# Fitting a nanobody to an ArnR1-like winged helix domain

A phenylalanine near the start of the target lies where all three binding loops (CDRs) of the nanobody meet. The target is an ArnR1-like winged helix-turn-helix domain-containing protein from *Nitrosopumilus* sp. Nothing here is measured: structures and binding effects alike are computational predictions.

Target sequence: MANPSFERKGVVKIADNLLIKLFEETKGDECESIKIDDIYSRSIISSNSKDETGLKNNVIQHLNELGDITINPKRTEISITPEGISHYKILKRIREEVK

Starting nanobody: QVQLQESGGGLVQAGSSLRLACAATGSTFRNYLVGWYRQAPGKQRGMVAIIYPDGDEEYADSVKGRFTISRDNAKNTVYLQMNSLKPEDTATYYCHALDYHVNRGQGGSGEYWGQGTQVTVSS

The two are predicted to dock like this:
């Protein structure tokens, strides 16, 4: 399996947050797509991260290599996959802060 | 299959420190998201700290500044350093690991849990 970009700090956390937002904004509908630039911007904010050159591409590549998203041919929009829905459910549960 | 073993719990006085360890066998921890969770009697299990494969960290608000999660890939172990312990920190502490690369369509979630270690903080 291709190695996600674990060498760059922050990619996995931003990607996990992006996947959560993707599920929530599409309500898990695999036919719905969201503009990459828009959801990435919201994911950077929610992660308290700073955007840097190449970080968006690393985040999207990570999600794509895991099979969590589908990217349209123009590479401007993404949609969630069945694997992404399964991953979302795990992430939501394990990252829940109780109290 | 991956097996997780927690250690380092005990009974301590408020203000003391403890270091929990979560050692893995059956696979390397290098590419896993690893977290510490705790559950007190009558409460839901809650996240304490998470360390990502790329080294990023997250903490529950209640432990920020007091607890530090870390990973030692050479020992295949994740630690939770707990300083300035309070009676409210009393709980069973569990280690959890998530393998990002498991094919979930094969009936597995890629998640593994330890059996827990008790931490009791007296006033």
């Amino acid at each position: 399996m291709a190695n996600p970009s674990f060498e760059r700090k922050g990619v996995v956390k931003i990607a996990d947050n992006l996947l959560i937002k993707l599920f929530e904004e599409t309500k898990g509908d695999e036919c719905e797509s969201i503009k990459i630039d828009d959801i990435y911007s919201r994911s950077i904010i929610s992660s308290n991260s700073k955007d840097e050159t190449g970080l968006k591409n690393n985040v999207i590549q990570h999600l794509n290599e895991l099979g969590d998203i589908t990217i349209n041919p123009k590479r401007t929009e993404i949609s969630i996959t069945p694997e992404g829905i399964s991953h979302y459910k795990i992430l939501k549960r394990i990252r829940e802060e109780v109290k | 299959q991956v097996q997780l073993q927690e250690s380092g719990g005990g009974l301590v006085q408020a203000g003391s420190s403890l270091r929990l360890a979560c050692a893995a066998t059956g696979s390397t921890f290098r590419n896993y998201l690893v977290g510490w969770y705790r559950q007190a009697p009558g409460k839901q299990r809650g996240m304490v700290a998470i360390i990502y494969p790329d080294g990023d960290e997250e903490y529950a608000d209640s432990v920020k500044g007091r607890f530090t999660i870390s990973r030692d890939n050479a020992k295949n172990t994740v630690y939770l350093q707990m300083n300035s312990l309070k009676p409210e920190d009393t709980a069973t502490y569990y280690c959890h690991a998530l393998d990002y690369h498991v094919n979930r369509g094969q009936g597995g979630s890629g998640e593994y849990w330890g059996q827990g270690t008790q931490v009791t903080v007296s006033s």

Numbering is sequential along each chain, with no antibody scheme. Mutations are always in the nanobody, and the residues they touch are the target's. Each mutant is compared with the baseline, the best design so far.

## CDR3 and the target's helices

The nanobody's Tyr100 lies against Val12, Asp16, Leu66 and His87, hydrogen-bonding to Asp16, while its Arg104 forms a salt bridge with Glu83. Would we regret ordering Y100N with R104W? Probably; predicted binding gets worse. Trp104 hydrogen-bonds to His87, but Asn100 touches only Phe6 and Val12. Either lost polar contact could be responsible.

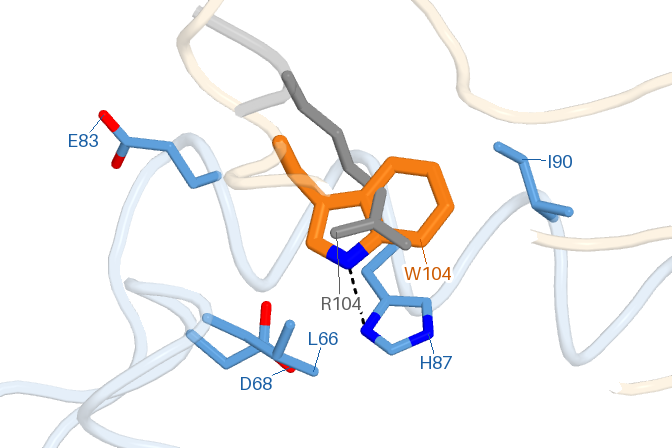
R104W near Glu83, His87 and Ile90, with the old binder laid onto the new pose; old side chains are gray, new ones orange and target residues blue. Dashes in these pictures mark polar contacts in a single prediction; the text follows the consensus of the predictions, so the two can differ.

Is Y100G alone, which removes that same ring, an improvement or a regression? A predicted regression. Glycine only grazes Leu66, suggesting that the tyrosine's bulk and hydrogen bond help hold the interface together.

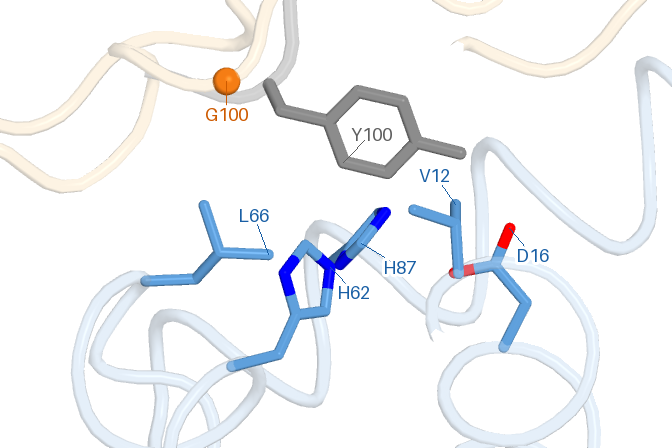
Y100G near Val12, Asp16, Leu66 and His87.

Which way does affinity move with Y59W, L98Y, R104N and G105P? Beforehand, Leu98 rests on Ile90, Arg104 pairs with Glu83, Gly105 brushes Glu83, and Tyr59 has no lasting contact. Predicted affinity moves upward, and all four mutations enter the baseline. Tyr98 still meets Ile90, while the other three stay clear of the target. A larger ring may suit this greasy helix face, though no single mutation can take the credit.

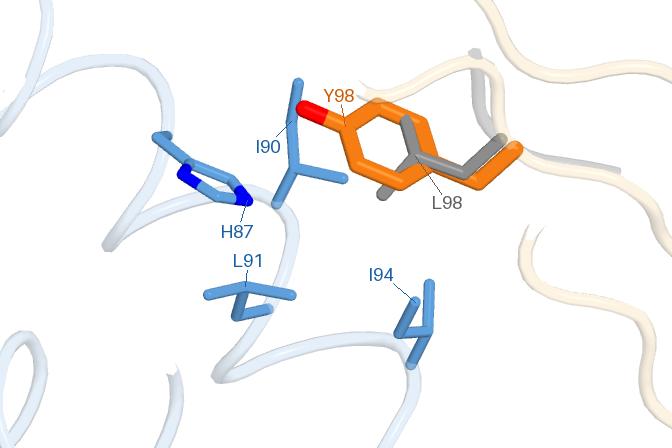
L98Y near Ile90, Leu91 and Ile94.

## Where the loops share the interface

The nanobody's Pro53 touches Phe6, and its Glu111 lies on Ile90 and pairs with Arg93. Are P53F and E111L bad news? Yes, predicted binding is far worse. Phe53 adds Val12 and His62, and Leu111 adds Ile94, but the salt bridge is gone. The extra packing may not repay the lost charge pair or the proline's rigidity.

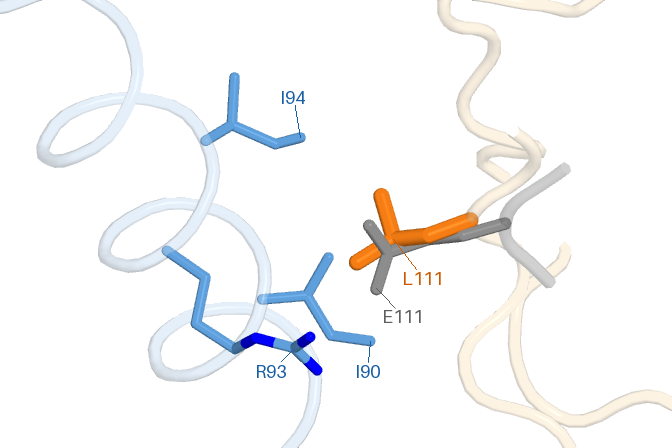
E111L near Ile90, Arg93 and Ile94.

Glu58 in CDR2 forms a salt bridge with Arg95. Would we regret E58R? Very likely; predicted binding falls sharply. No reliable pose emerges, plausibly because a positive side chain now faces the target's positive Arg95 and Lys13.

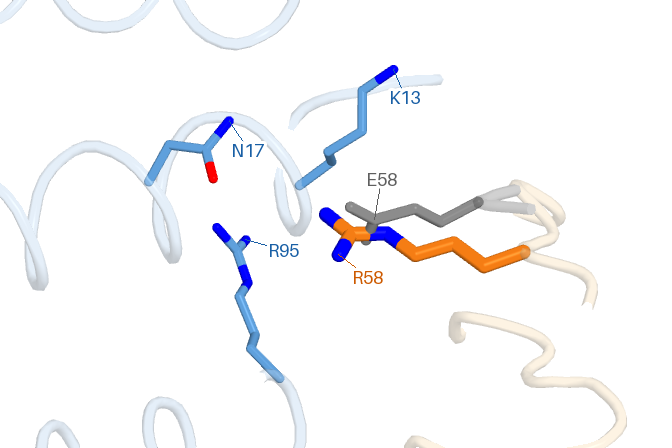
E58R near Lys13 and Arg95.

The nanobody's Asn31 touches Phe6, and its Tyr98 touches Ile90. Is N31V with Y98P a step forward or back? A large step back in the prediction. The complex cannot be placed with confidence. Proline removes the ring and may distort CDR3, but valine could share the blame.

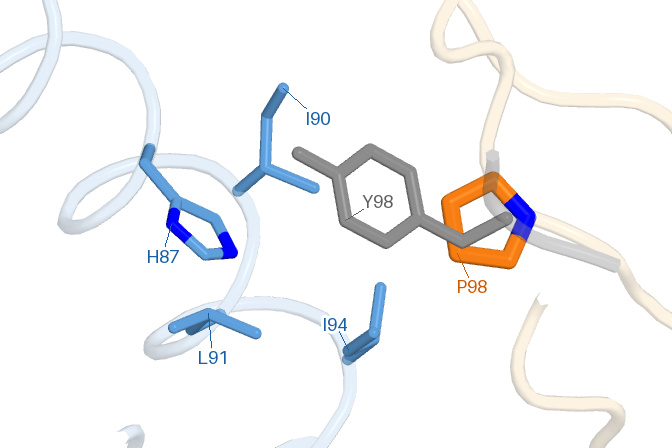
Y98P near Ile90, Leu91 and Ile94, with the variant laid onto the earlier pose.

Where does affinity go with N31R and D56N, given that Asn31 meets Phe6 while Asp56 touches Lys9 and Gly10 and pairs with Lys13? Downward, as modelled. Arg31 keeps Phe6, and Asn56 touches both lysines without a salt bridge. Making the binder more positive probably suits this lysine-rich patch poorly.

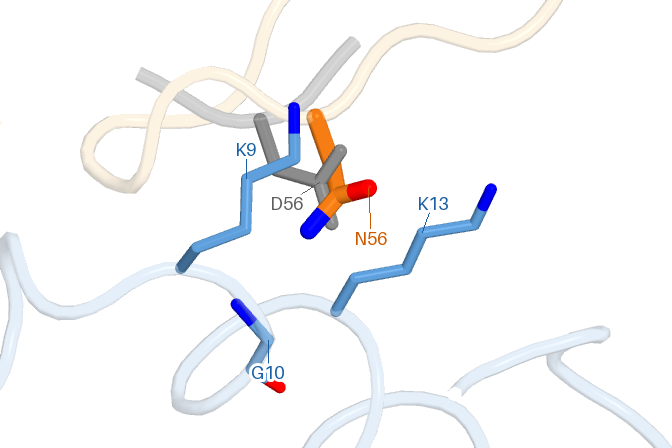
D56N near Lys9, Gly10 and Lys13.

## Along CDR3

The nanobody's His101 hydrogen-bonds to Asn3 and touches Leu66, while its Ser109 just reaches Ile90. Do H101K and S109T spell trouble? No, predicted binding is about the same, and the baseline stays. Lys101 loses steady contact, Thr109 settles on Ile90, and the nanobody's Asp56 loses its salt bridge. Gains and losses may cancel.

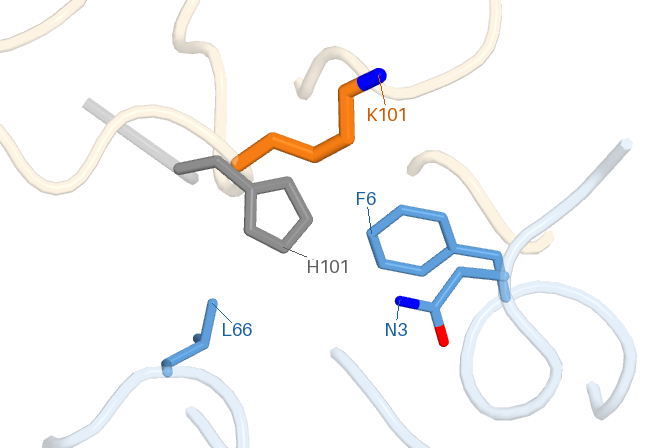
H101K near Asn3, Phe6 and Leu66.

Phe29 in CDR1 makes no steady contact, and Ser109 again only skims Ile90. Would we regret F29I with S109N? No, predicted binding improves, and both carry forward. Asn109 lies against Ile90, and the nanobody's Gln44 gains Val98. Since threonine also reached Ile90 without a net gain, Ile29 may contribute indirectly, although it stays off the target.

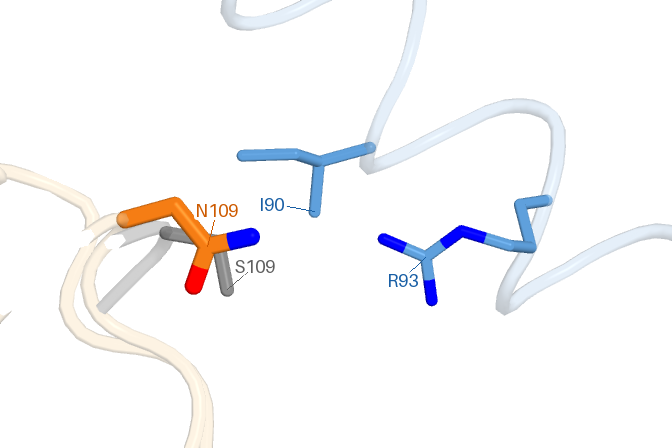
S109N near Ile90 and Arg93.

The nanobody's Tyr100 covers Val12 and Leu66 and bonds to Asp16, while its Glu111 pairs with Arg93. Is Y100H with E111Q an improvement or a regression? A large predicted regression. His100 keeps the Asp16 bond and reaches His87 but loses Val12; Gln111 keeps Ile90 but loses the salt bridge. Similar-looking replacements seem insufficient at one or both positions.

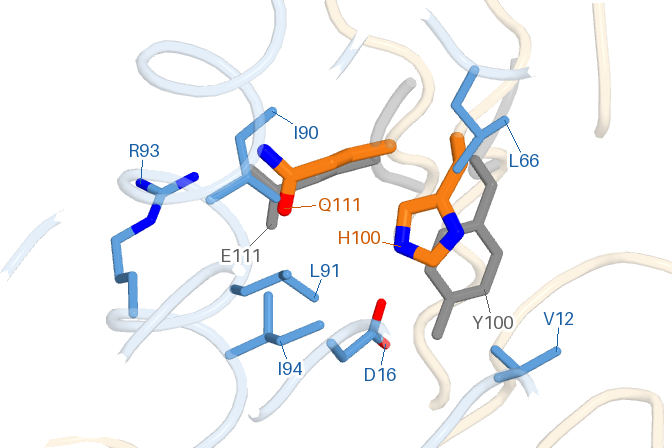
Y100H and E111Q near Val12, Asp16, Leu66, Ile90 and Arg93.

## CDR2 and its CDR3 neighbors

The nanobody's Glu57 hydrogen-bonds through its backbone to Lys13. Which way does affinity move with E57T? In the prediction it stays put, so Glu57 remains. Thr57 hardly touches Lys13, which gains a salt bridge with the nanobody's Glu58, while the nanobody's Asp54 trades backbone partners. The rearrangement looks like an even exchange.

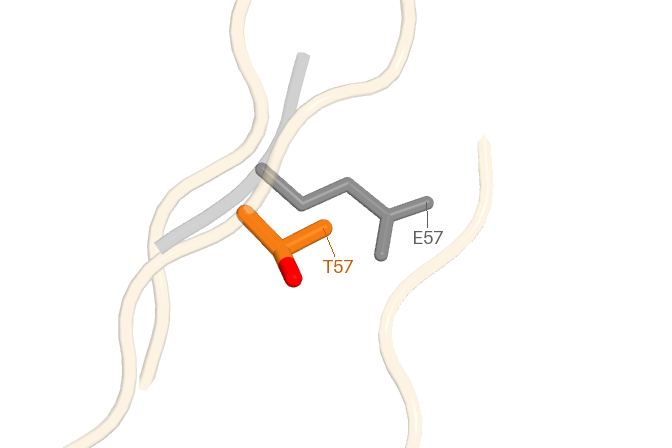
E57T, with no target residue close enough to draw.

Is E57A, at that same contact with Lys13, bad news? No, it is good news for predicted binding, and joins the baseline. Ala57 has no steady contact. Glu58 again pairs with Lys13, and the nanobody's Met47 and Pro53 gain Arg95 and Val12, respectively. That packing may help, but the contacts do not clearly explain why alanine outdoes threonine.

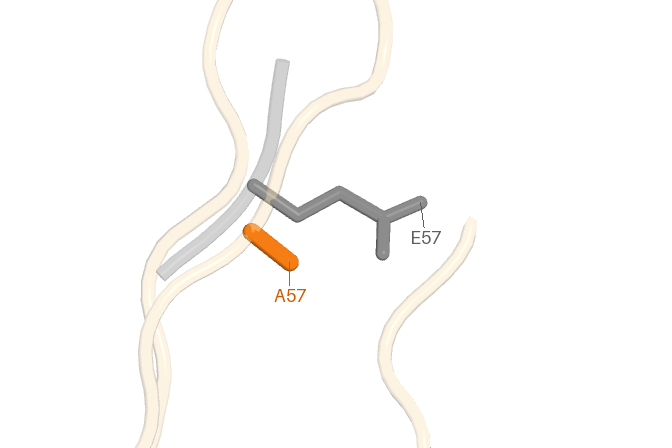
E57A, with no target residue close enough to draw.

The nanobody's Asp54 hydrogen-bonds with Lys9 and the backbone of Gly10, while its Gly55 touches nothing steadily. Would we regret D54N with G55K? Almost certainly; predicted binding is much worse. Asn54 bonds to His62 instead, Lys55 finds no partner, and both salt bridges to Lys13 vanish. Added positive charge or loss of the flexible glycine may displace the loop.

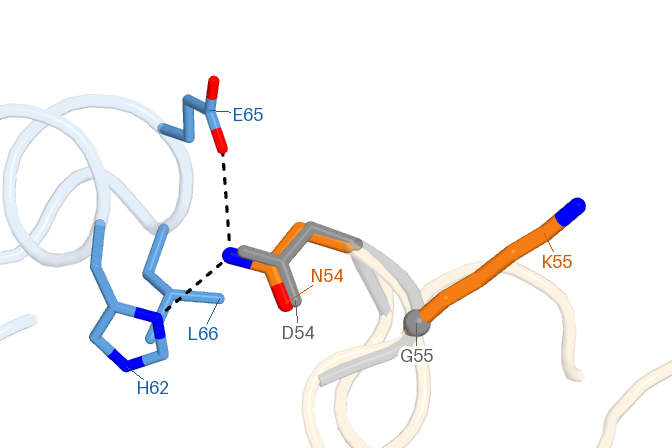
D54N and G55K near His62, Glu65 and Leu66, with the old binder laid onto the new pose.

The nanobody's Tyr98 now spans Ile90, Leu91 and Ile94. Its Asn109 touches Ile90, Trp59 brushes Glu97, and Gly107 is free. Do W59Y, Y98L, G107A and N109D together advance the design or set it back? They set predicted binding far back. Leu98 reaches only Ile90, Asp109 loses contact, and Tyr59 and Ala107 merely graze the target. Thinner coverage of the hydrophobic helix is a likely cause, though the mutations cannot be separated.

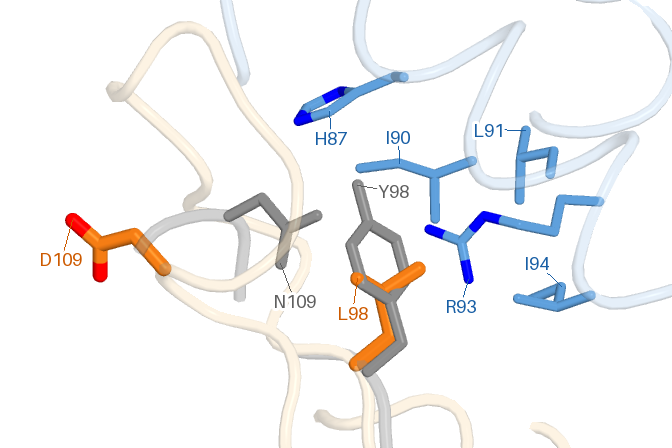
Y98L and N109D near Ile90, Leu91, Arg93 and Ile94.

The nanobody's Glu58 now bridges both Lys13 and Arg95. Where does E58Y take affinity? Downward, by prediction. Tyr58 scarcely reaches Arg95 and forms neither salt bridge. Together with the steeper fall for arginine, this suggests that the position needs negative charge.

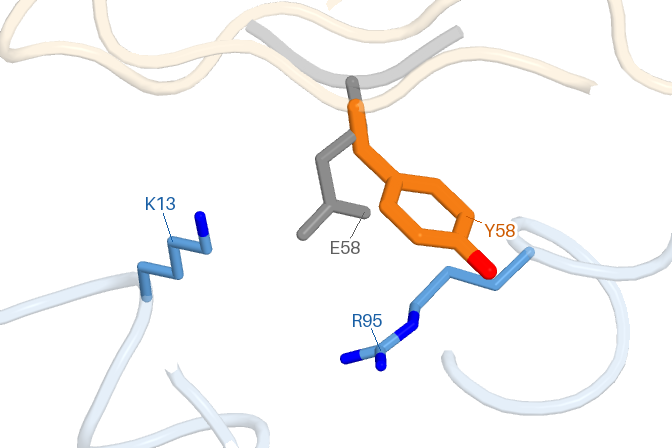
E58Y near Lys13 and Arg95.

Tyr52 in CDR2 rests on Val12 and Lys13. Is Y52G bad news? Yes, predicted binding is far worse. No dependable pose is found, probably because glycine leaves a gap where the ring was and loosens the loop.

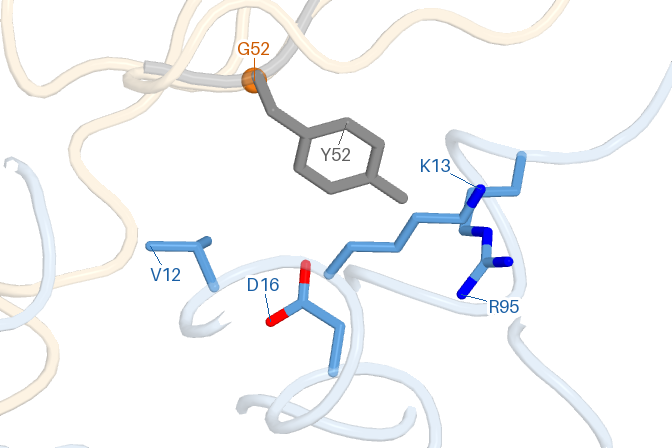
Y52G near Val12, Lys13, Asp16 and Arg95, with the variant laid onto the earlier pose.

## What this target wants

The best design carries F29I, E57A, Y59W, L98Y, R104N, G105P and S109N. Its interface is modelled with confidence, and it is predicted to bind far better than the start.

Final nanobody: QVQLQESGGGLVQAGSSLRLACAATGSTIRNYLVGWYRQAPGKQRGMVAIIYPDGDAEWADSVKGRFTISRDNAKNTVYLQMNSLKPEDTATYYCHAYDYHVNNPQGGNGEYWGQGTQVTVSS

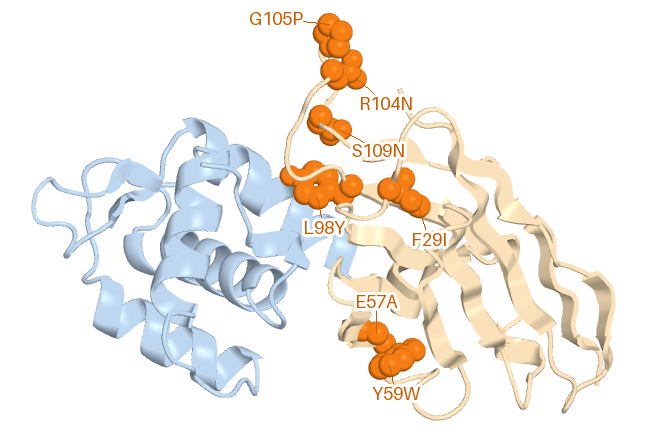
The final complex, with the target pale blue, the binder pale orange and side chains that differ from the start as orange spheres.

The predictions favor aromatic rings on the target's hydrophobic patches: the nanobody's Tyr52 on Val12 and Lys13, Tyr100 between Val12 and Leu66 with a bond to Asp16, and Tyr98 across Ile90, Leu91 and Ile94. They also favor acids facing the target's positive residues: Glu58 at Lys13 and Arg95, Asp54 and Asp56 around Lys9 and Lys13, and Glu111 at Arg93. The evidence is firmest for Tyr52, Glu58 and Tyr100, each changed alone.

Alanine is favored at binder position 57, and the salt bridge from position 104 appears dispensable. The predictions argue against shrinking the three tyrosines, neutralizing those acids or adding positive charge to CDR2.